The starting design was a nanobody (VHH) that sat against its target, a P-II family nitrogen regulator, using its CDR loops and a stretch of framework. Every structure and binding effect described here came from a predictive model, and none from an experiment.

Target sequence: MKKLEAILRTEKMPVVKEKLRQMGIGGMTISNVSGWSKQRELHLQWRGQPVAYDLLPRIKFEIAVPDSMTDSVIQAIIEAARTGEHGDGIIFISNIEQSVNIATLDKGDKSFT

Starting nanobody sequence: EVQLVESGGGVVQPGRSLRLSCAASGFTFRKYFMHWVRQAPGKGLEWIGNISDEGDSFYNPSLKSLVTISRDDSTNTLYLQMNSLRAEDTAIYYCARYELFVNFQEYWGKGTLVTVSS

The predicted pose of the binder on its target:
């Protein structure tokens, strides 16, 4: 099982959420986060003077997916979120060693019948 | 207990069609998303697609025009229709039920082998 952490443009949240729901992702954690990039800060003017913001608003999705679905889910997120411009975001992919459901105490597992 | 049993595999000629079945038991089938996954020799797992509890299917874009997933909730049976089969479709085909986010459980059948060969 893989954990995906997708950090995306805030306006992409509804389309990405719906695509993941269609793929059978039964739950996800969605966080408002801030991003920094050394190459580009948001520049504004106040009273004719430049003002730079260091941080830009982003949305983060955290989901768990089966190994078999990982590539398809990554492609679905890219298709839904990509503009082709700088700042589209990033997906971190990590292994889940173990999971525990707090209510049932069940541990994540594969079962072959 | 959850049981998933695939059937309908075998040797088939290129260009032909084949329908695979997955008999499900031990759970309320109509309430779950069901998935098809395949593994070609020497390759990793490839997700084919799913079908929702409401009968809506979602496919791997690379396979979208080649496969159809359906379900019959009255017989607790999941289907995979494959058309215009090619040698690269040779694989073991699995049905799966995933419980994601709640218990992170994966239930798999033992698979059925499809060999596409002249």
């Amino acid at each position: 099982m893989k954990k995906l952490e997708a950090i995306l443009r805030t306006e992409k949240m509804p389309v990405v959420k719906e695509k993941l729901r269609q793929m059978g992702i039964g739950g996800m954690t969605i966080s408002n986060v801030s991003g920094w990039s050394k190459q580009r800060e948001l520049h504004l003017q106040w009273r004719g003077q430049p003002v730079a913001y260091d941080l830009l608003p982003r949305i983060k999705f955290e989901i768990a997916v089966p190994d078999s679905m990982t590539d398809s889910v990554i492609q679905a997120i890219i298709e839904a979120a990509r503009t082709g411009e700088h700042g589209d975001g990033i997906i971190f992919i990590s292994n889940i060693e173990q999971s525990v459901n707090i209510a049932t105490l069940d541990k994540g597992d594969k079962s072959f019948t | 207990e959850v049981q998933l049993v695939e059937s309908g595999g075998g040797v088939v000629q290129p260009g032909r069609s084949l329908r695979l079945s997955c008999a499900a038991s031990g759970f309320t089938f109509r309430k779950y998303f069901m998935h098809w996954v395949r593994q070609a020799p020497g390759k990793g797992l490839e997700w084919i697609g799913n079908i929702s509890d409401e009968g809506d299917s979602f496919y791997n874009p690379s396979l979208k025009s080649l496969v159809t997933i359906s379900r019959d909730d009255s017989t607790n049976t999941l289907y995979l229709q494959m058309n215009s089969l090619r040698a690269e479709d040779t694989a073991i085909y699995y049905c799966a039920r995933y419980e994601l986010f709640v218990n992170f459980q994966e239930y798999w059948g033992k698979g059925t082998l499809v060999t596409v060969s002249s």

Numbering runs sequentially along each chain and follows no antibody scheme. The binder's framework residues V37, L45 and W47 lay against the target helix around S68, while CDR1 and CDR2 met the region around target M23. CDR3 reached across target P66 and, together with framework W108, paired backbone to backbone with the target's C-terminal strand. This design was the first baseline.

When Y98A/N103R was introduced, the predicted complex was far weaker. In CDR3, Y98 had rested on target P66 and M69 and hydrogen-bonded to S68, whereas N103 had only grazed the target. The variant could not be placed reliably. Losing the ring was a plausible cause, though the arginine may also have interfered.

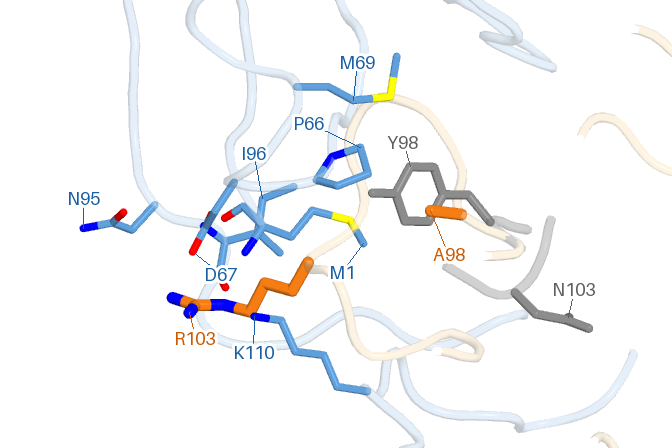
Y98A/N103R overlaid on the baseline pose near target P66, M69 and K110, with old side chains gray, new ones orange and target residues blue. These views use one predicted model apiece and draw its polar contacts as dashes; the text follows the consensus of the predictions, so the two can differ.

Relative to the baseline, F104Y/E106H made the nanobody a poorer predicted binder. Both CDR3 positions kept some contacts, Y104 with target M1 and A64 and H106 with P66, but their backbone hydrogen bonds to the target strand disappeared. Binder W108 also lost its bond to target S111, suggesting that the strand pairing had loosened.

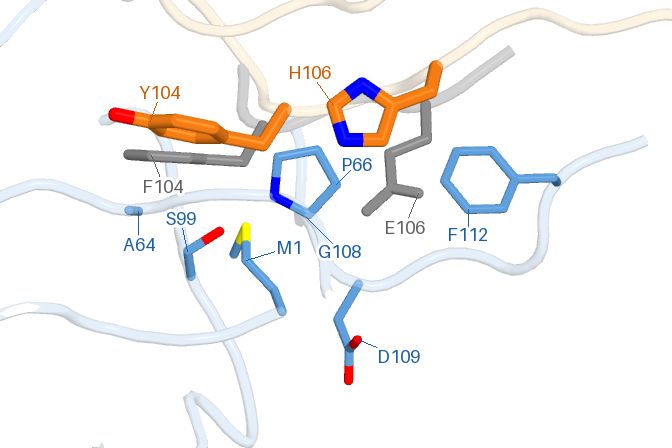
F104Y/E106H beside target M1, A64, P66 and D109.

Given Y98H/Y107A, the model expected greatly diminished binding and found no dependable pose. Histidine offered target P66 and M69 a smaller, more polar ring, while alanine removed the CDR3 side chain that had leaned on target S111. Either loss could have mattered.

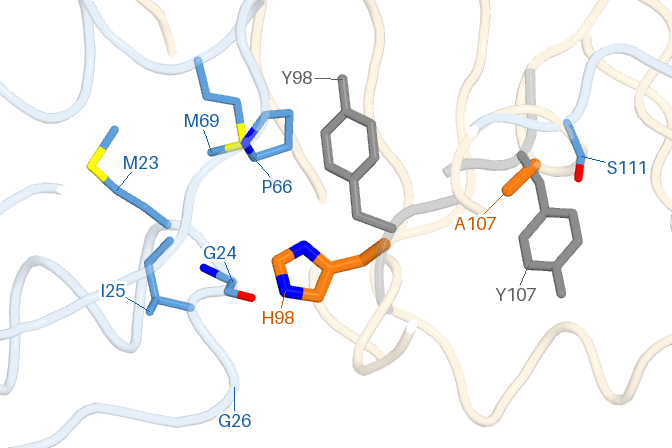
Y98H/Y107A overlaid on the baseline pose near target P66, M69 and S111.

The F101L/E106H variant was predicted to engage the target far less strongly than the baseline did. In CDR3, F101 had covered target G27 and M28, and E106 had paired with the target strand. No reliable pose emerged, but the recurrence of E106H in a weaker design cast suspicion on it.

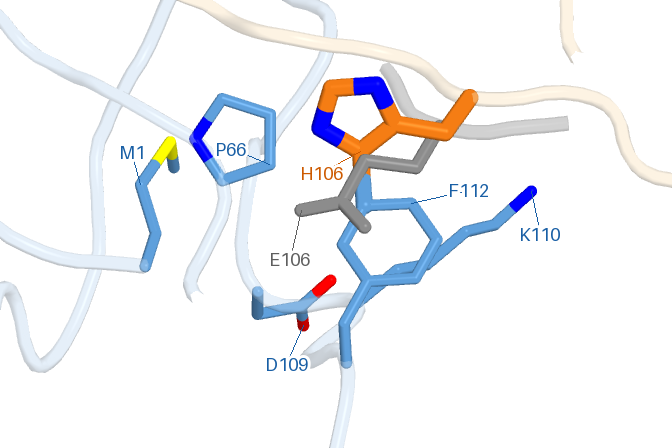
E106H beside target P66, D109 and K110.

With H35N/Q105H introduced, the modelled complex was far weaker and its geometry uncertain. H35 in CDR1 had touched target M69, and Q105 in CDR3 had hydrogen-bonded to the backbone of target K107. The smaller asparagine and less flexible histidine may have failed to reach those partners.

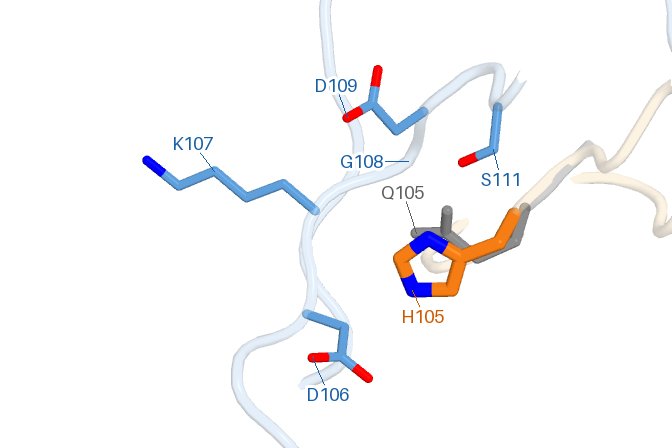
Q105H overlaid on the baseline pose near target D106, K107 and G108.

Compared with the baseline, H35Y/Y98V gave a far poorer predicted binder, with no trustworthy placement. Both original residues had contacted target M69. Enlarging one while shrinking the other apparently did not rebuild the fit around that methionine.

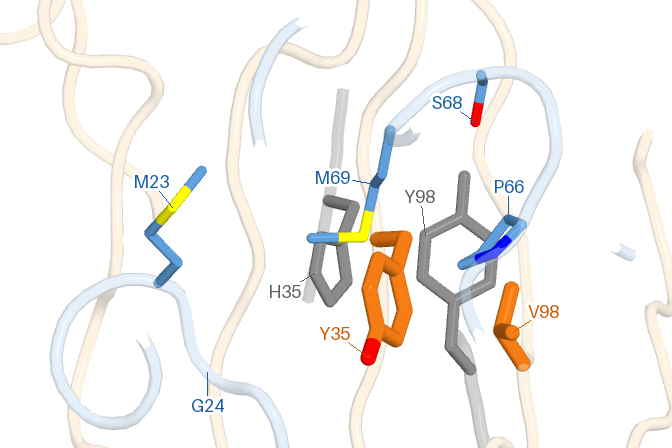
H35Y/Y98V beside target P66, S68 and M69.

Given H35V/E106I, the expected binding was greatly diminished. Branched aliphatic residues replaced the histidine against target M69 and the glutamate beside target P66 and K110. A favorable charge near that lysine may have been lost, although the pose was too uncertain to tell.

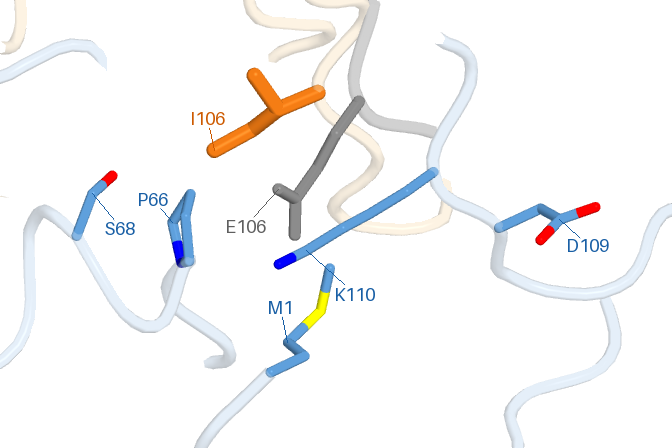
E106I overlaid on the baseline pose near target P66, D109 and K110.

The V102F/Q105R variant engaged the target more strongly than the baseline in the prediction. In CDR3, position 105 traded its hydrogen bond to the backbone of target K107 for a salt bridge with D106 and contact with G108. F102 kept the backbone hydrogen bond that valine had made to target N101. The charge pair was a plausible source of the gain, though neither substitution was tested alone. Both were carried into the new baseline.

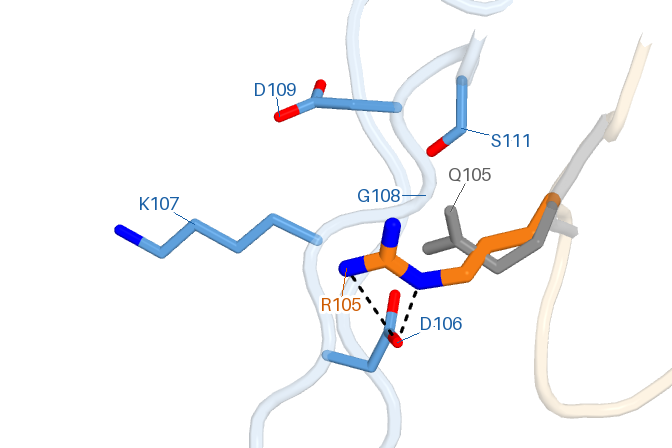
Q105R beside target D106, K107 and G108.

When L100F/F104Y was introduced, the predicted complex was about as tight as before. In CDR3, F100 spread over target G24, I25 and G26 while keeping P66, and Y104 kept target A64 and added M1, V65 and G108. Other contacts slipped, including the packing of binder R105 against target D106. The larger side chains seemed tolerated without net benefit and were not kept.

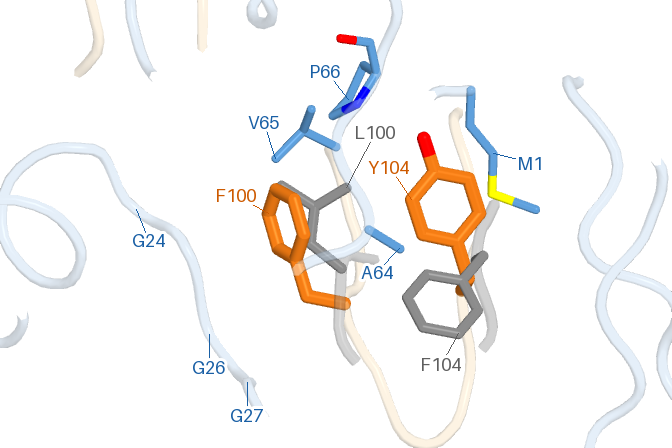
L100F/F104Y beside target M1, G26, A64 and P66.

Relative to the baseline, F58Y/Y98R made a far poorer predicted binder that could not be positioned with confidence. F58 in CDR2 had lain along target K19, Q22 and M23 and gained only a hydroxyl. Arginine at 98 seemed the harsher change, bringing charge to the nonpolar target P66 and M69.

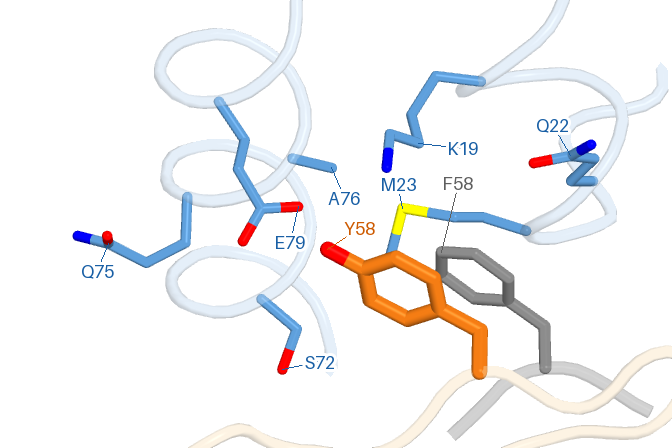
F58Y beside target K19, Q22 and M23.

Given L100D/R105E, the model expected greatly diminished binding and settled on no clear pose. Aspartate replaced a leucine that had touched target M1 and P66, and glutamate reversed the charge facing target D106. Burial of a carboxylate and repulsion between acids were both plausible penalties.

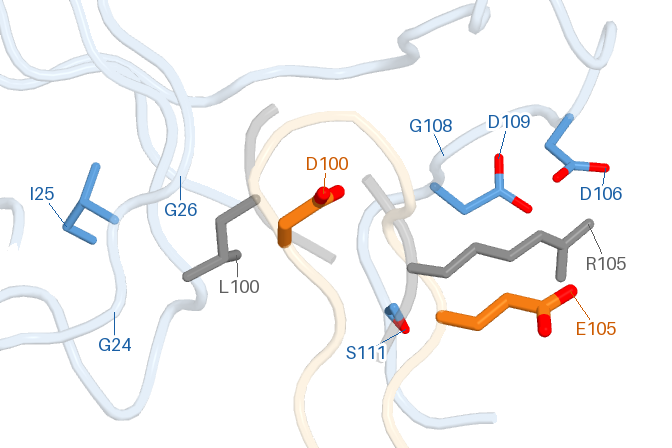
L100D/R105E beside target I25, G26, D106 and D109.

The F33Y/Y98D variant was computed to engage the target far less strongly than the baseline, without a reliable pose. F33 in CDR1 had rested against target G24 and remained aromatic. Aspartate at 98 was the likelier problem, being short and charged where a ring had covered target P66 and M69.

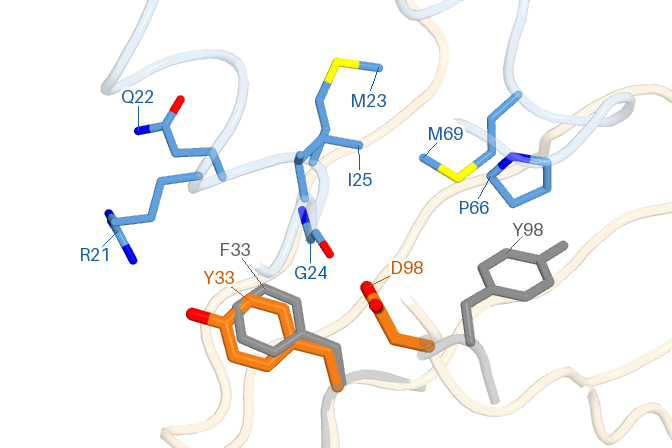
F33Y/Y98D overlaid on the baseline pose near target G24, P66 and M69.

When F58V/Y98E was introduced, the predicted complex was far weaker and its arrangement unresolved. Valine reduced the surface offered to the target helix around Q22. Glutamate again put a charge at binder position 98, consistent with a need for a hydrophobic ring there.

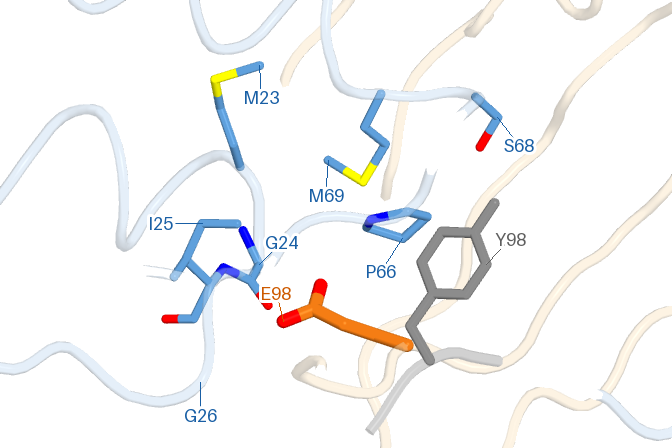
Y98E overlaid on the baseline pose near target P66, S68 and M69.

Against the baseline, F58I/E106Q made the nanobody a far poorer predicted binder. I58 retained target Q22 but lost K19 and M23. The backbone of Q106 bonded to target K110 and F112 instead of S111, and binder Q3 and L4 lost their hold on target T113. This suggested an unfavorable shift in strand register.

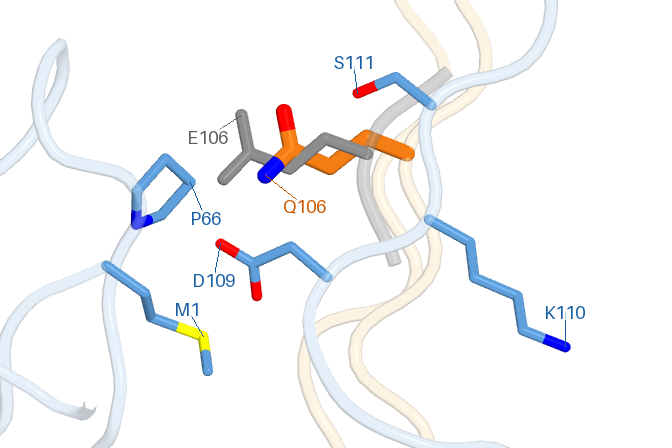
E106Q beside target D109, K110 and S111.

Given Y98F/R105N, the model expected improved binding. F98 stayed on target P66 and M69 without the hydrogen bond to S68, suggesting that the ring mattered more than the hydroxyl. N105 replaced the salt bridge with hydrogen bonds to target D106 and the backbone of D109, and binder L100 gained a backbone bond to target G26. The contributions could not be separated, and both substitutions joined the baseline.

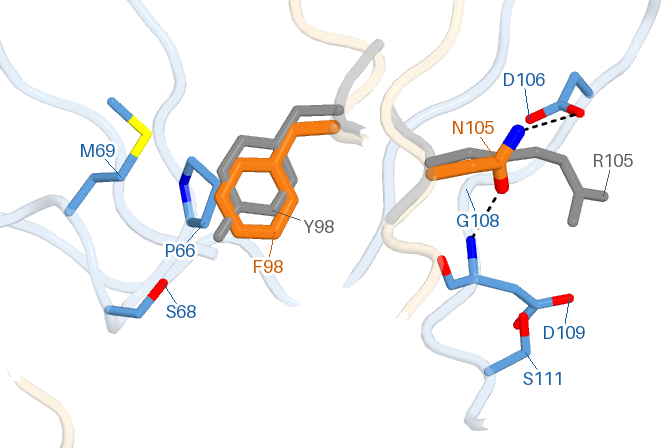
Y98F/R105N beside target P66, M69, D106 and D109.

The F33M/F104P variant was predicted to engage the target far less strongly than the baseline, and its placement was unreliable. Methionine removed the ring beside target G24, and proline the ring against target M1 and A64. Lacking a backbone NH, proline may also have disturbed the adjoining strand pairing.

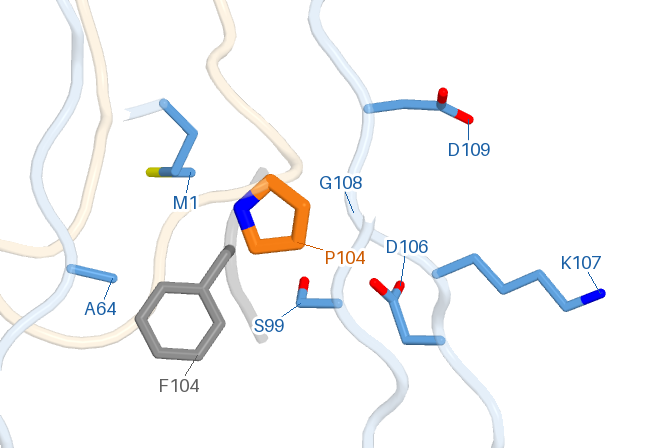
F104P overlaid on the baseline pose near target M1, A64 and D109.

With N50Y/E106R introduced, the computed complex was far weaker and had no well-defined pose. N50 in CDR2 had hydrogen-bonded to the backbone of target Q22 and M23, an arrangement a bulky tyrosine would struggle to copy. Arginine at 106 may also have been repelled by target K110.

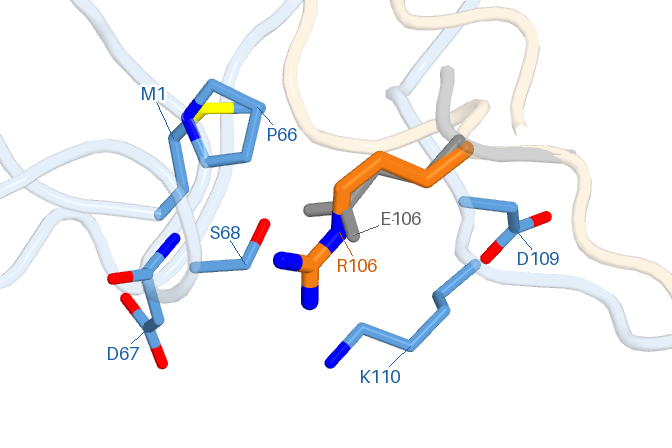
E106R overlaid on the baseline pose near target P66, D109 and K110.

Relative to the baseline, F58V/F101D made the nanobody a better predicted binder. Both side chains touched less of the target, V58 keeping only Q22 and D101 only G26, so their own contacts did not explain the gain. However, binder F102 settled onto target G27 and M28, and F104 regained its backbone bond with target D109, suggesting a helpful adjustment of CDR3. Both substitutions were kept.

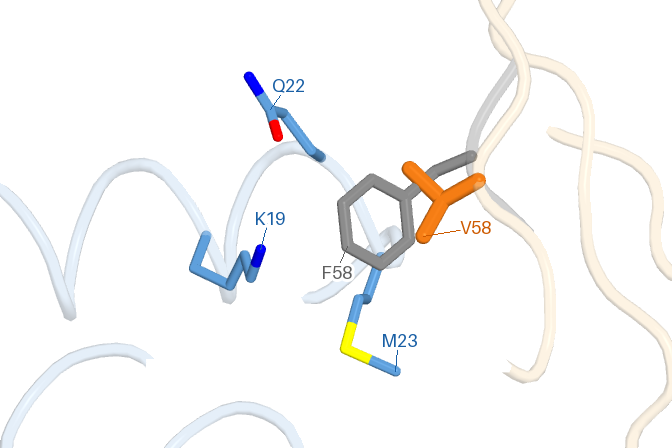
F58V beside target K19, Q22 and M23.

The best design overall carried F58V/Y98F/F101D/V102F/Q105N. It was predicted to bind far better than the starting design, with a confidently modelled interface.

Final nanobody sequence: EVQLVESGGGVVQPGRSLRLSCAASGFTFRKYFMHWVRQAPGKGLEWIGNISDEGDSVYNPSLKSLVTISRDDSTNTLYLQMNSLRAEDTAIYYCARFELDFNFNEYWGKGTLVTVSS

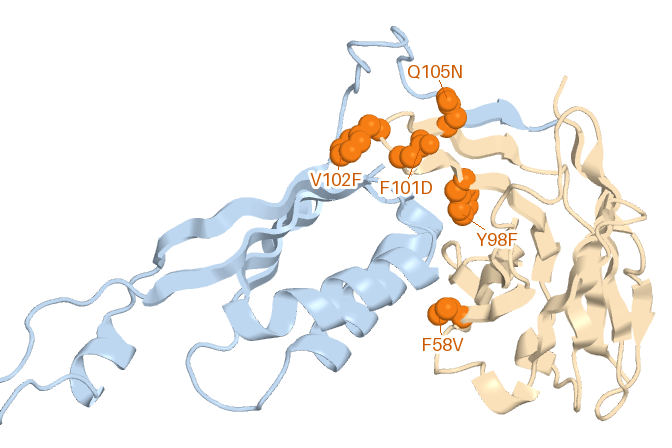
The whole final complex, with the target pale blue, the binder pale orange and side chains that differ from the start as orange spheres.

Against this target, the predictions favored a binder that covered the nonpolar patch at target P66 and M69 and paired with the C-terminal strand through binder F104, E106 and W108. Binder position 98 was best served by phenylalanine or tyrosine, 100 by leucine or phenylalanine, and 104 by an aromatic ring. At 105, the favored designs had arginine or asparagine bonding to target D106. They also retained binder F33, H35, W47 and N50 around the target helices, and accommodated V58 and D101 alongside F102.

The predictions disfavored designs with small, charged or histidine side chains at binder position 98, any tested replacement of E106 or H35, proline at 104, or acids at both 100 and 105. Because substitutions always came in pairs, these preferences for individual positions remained inferences.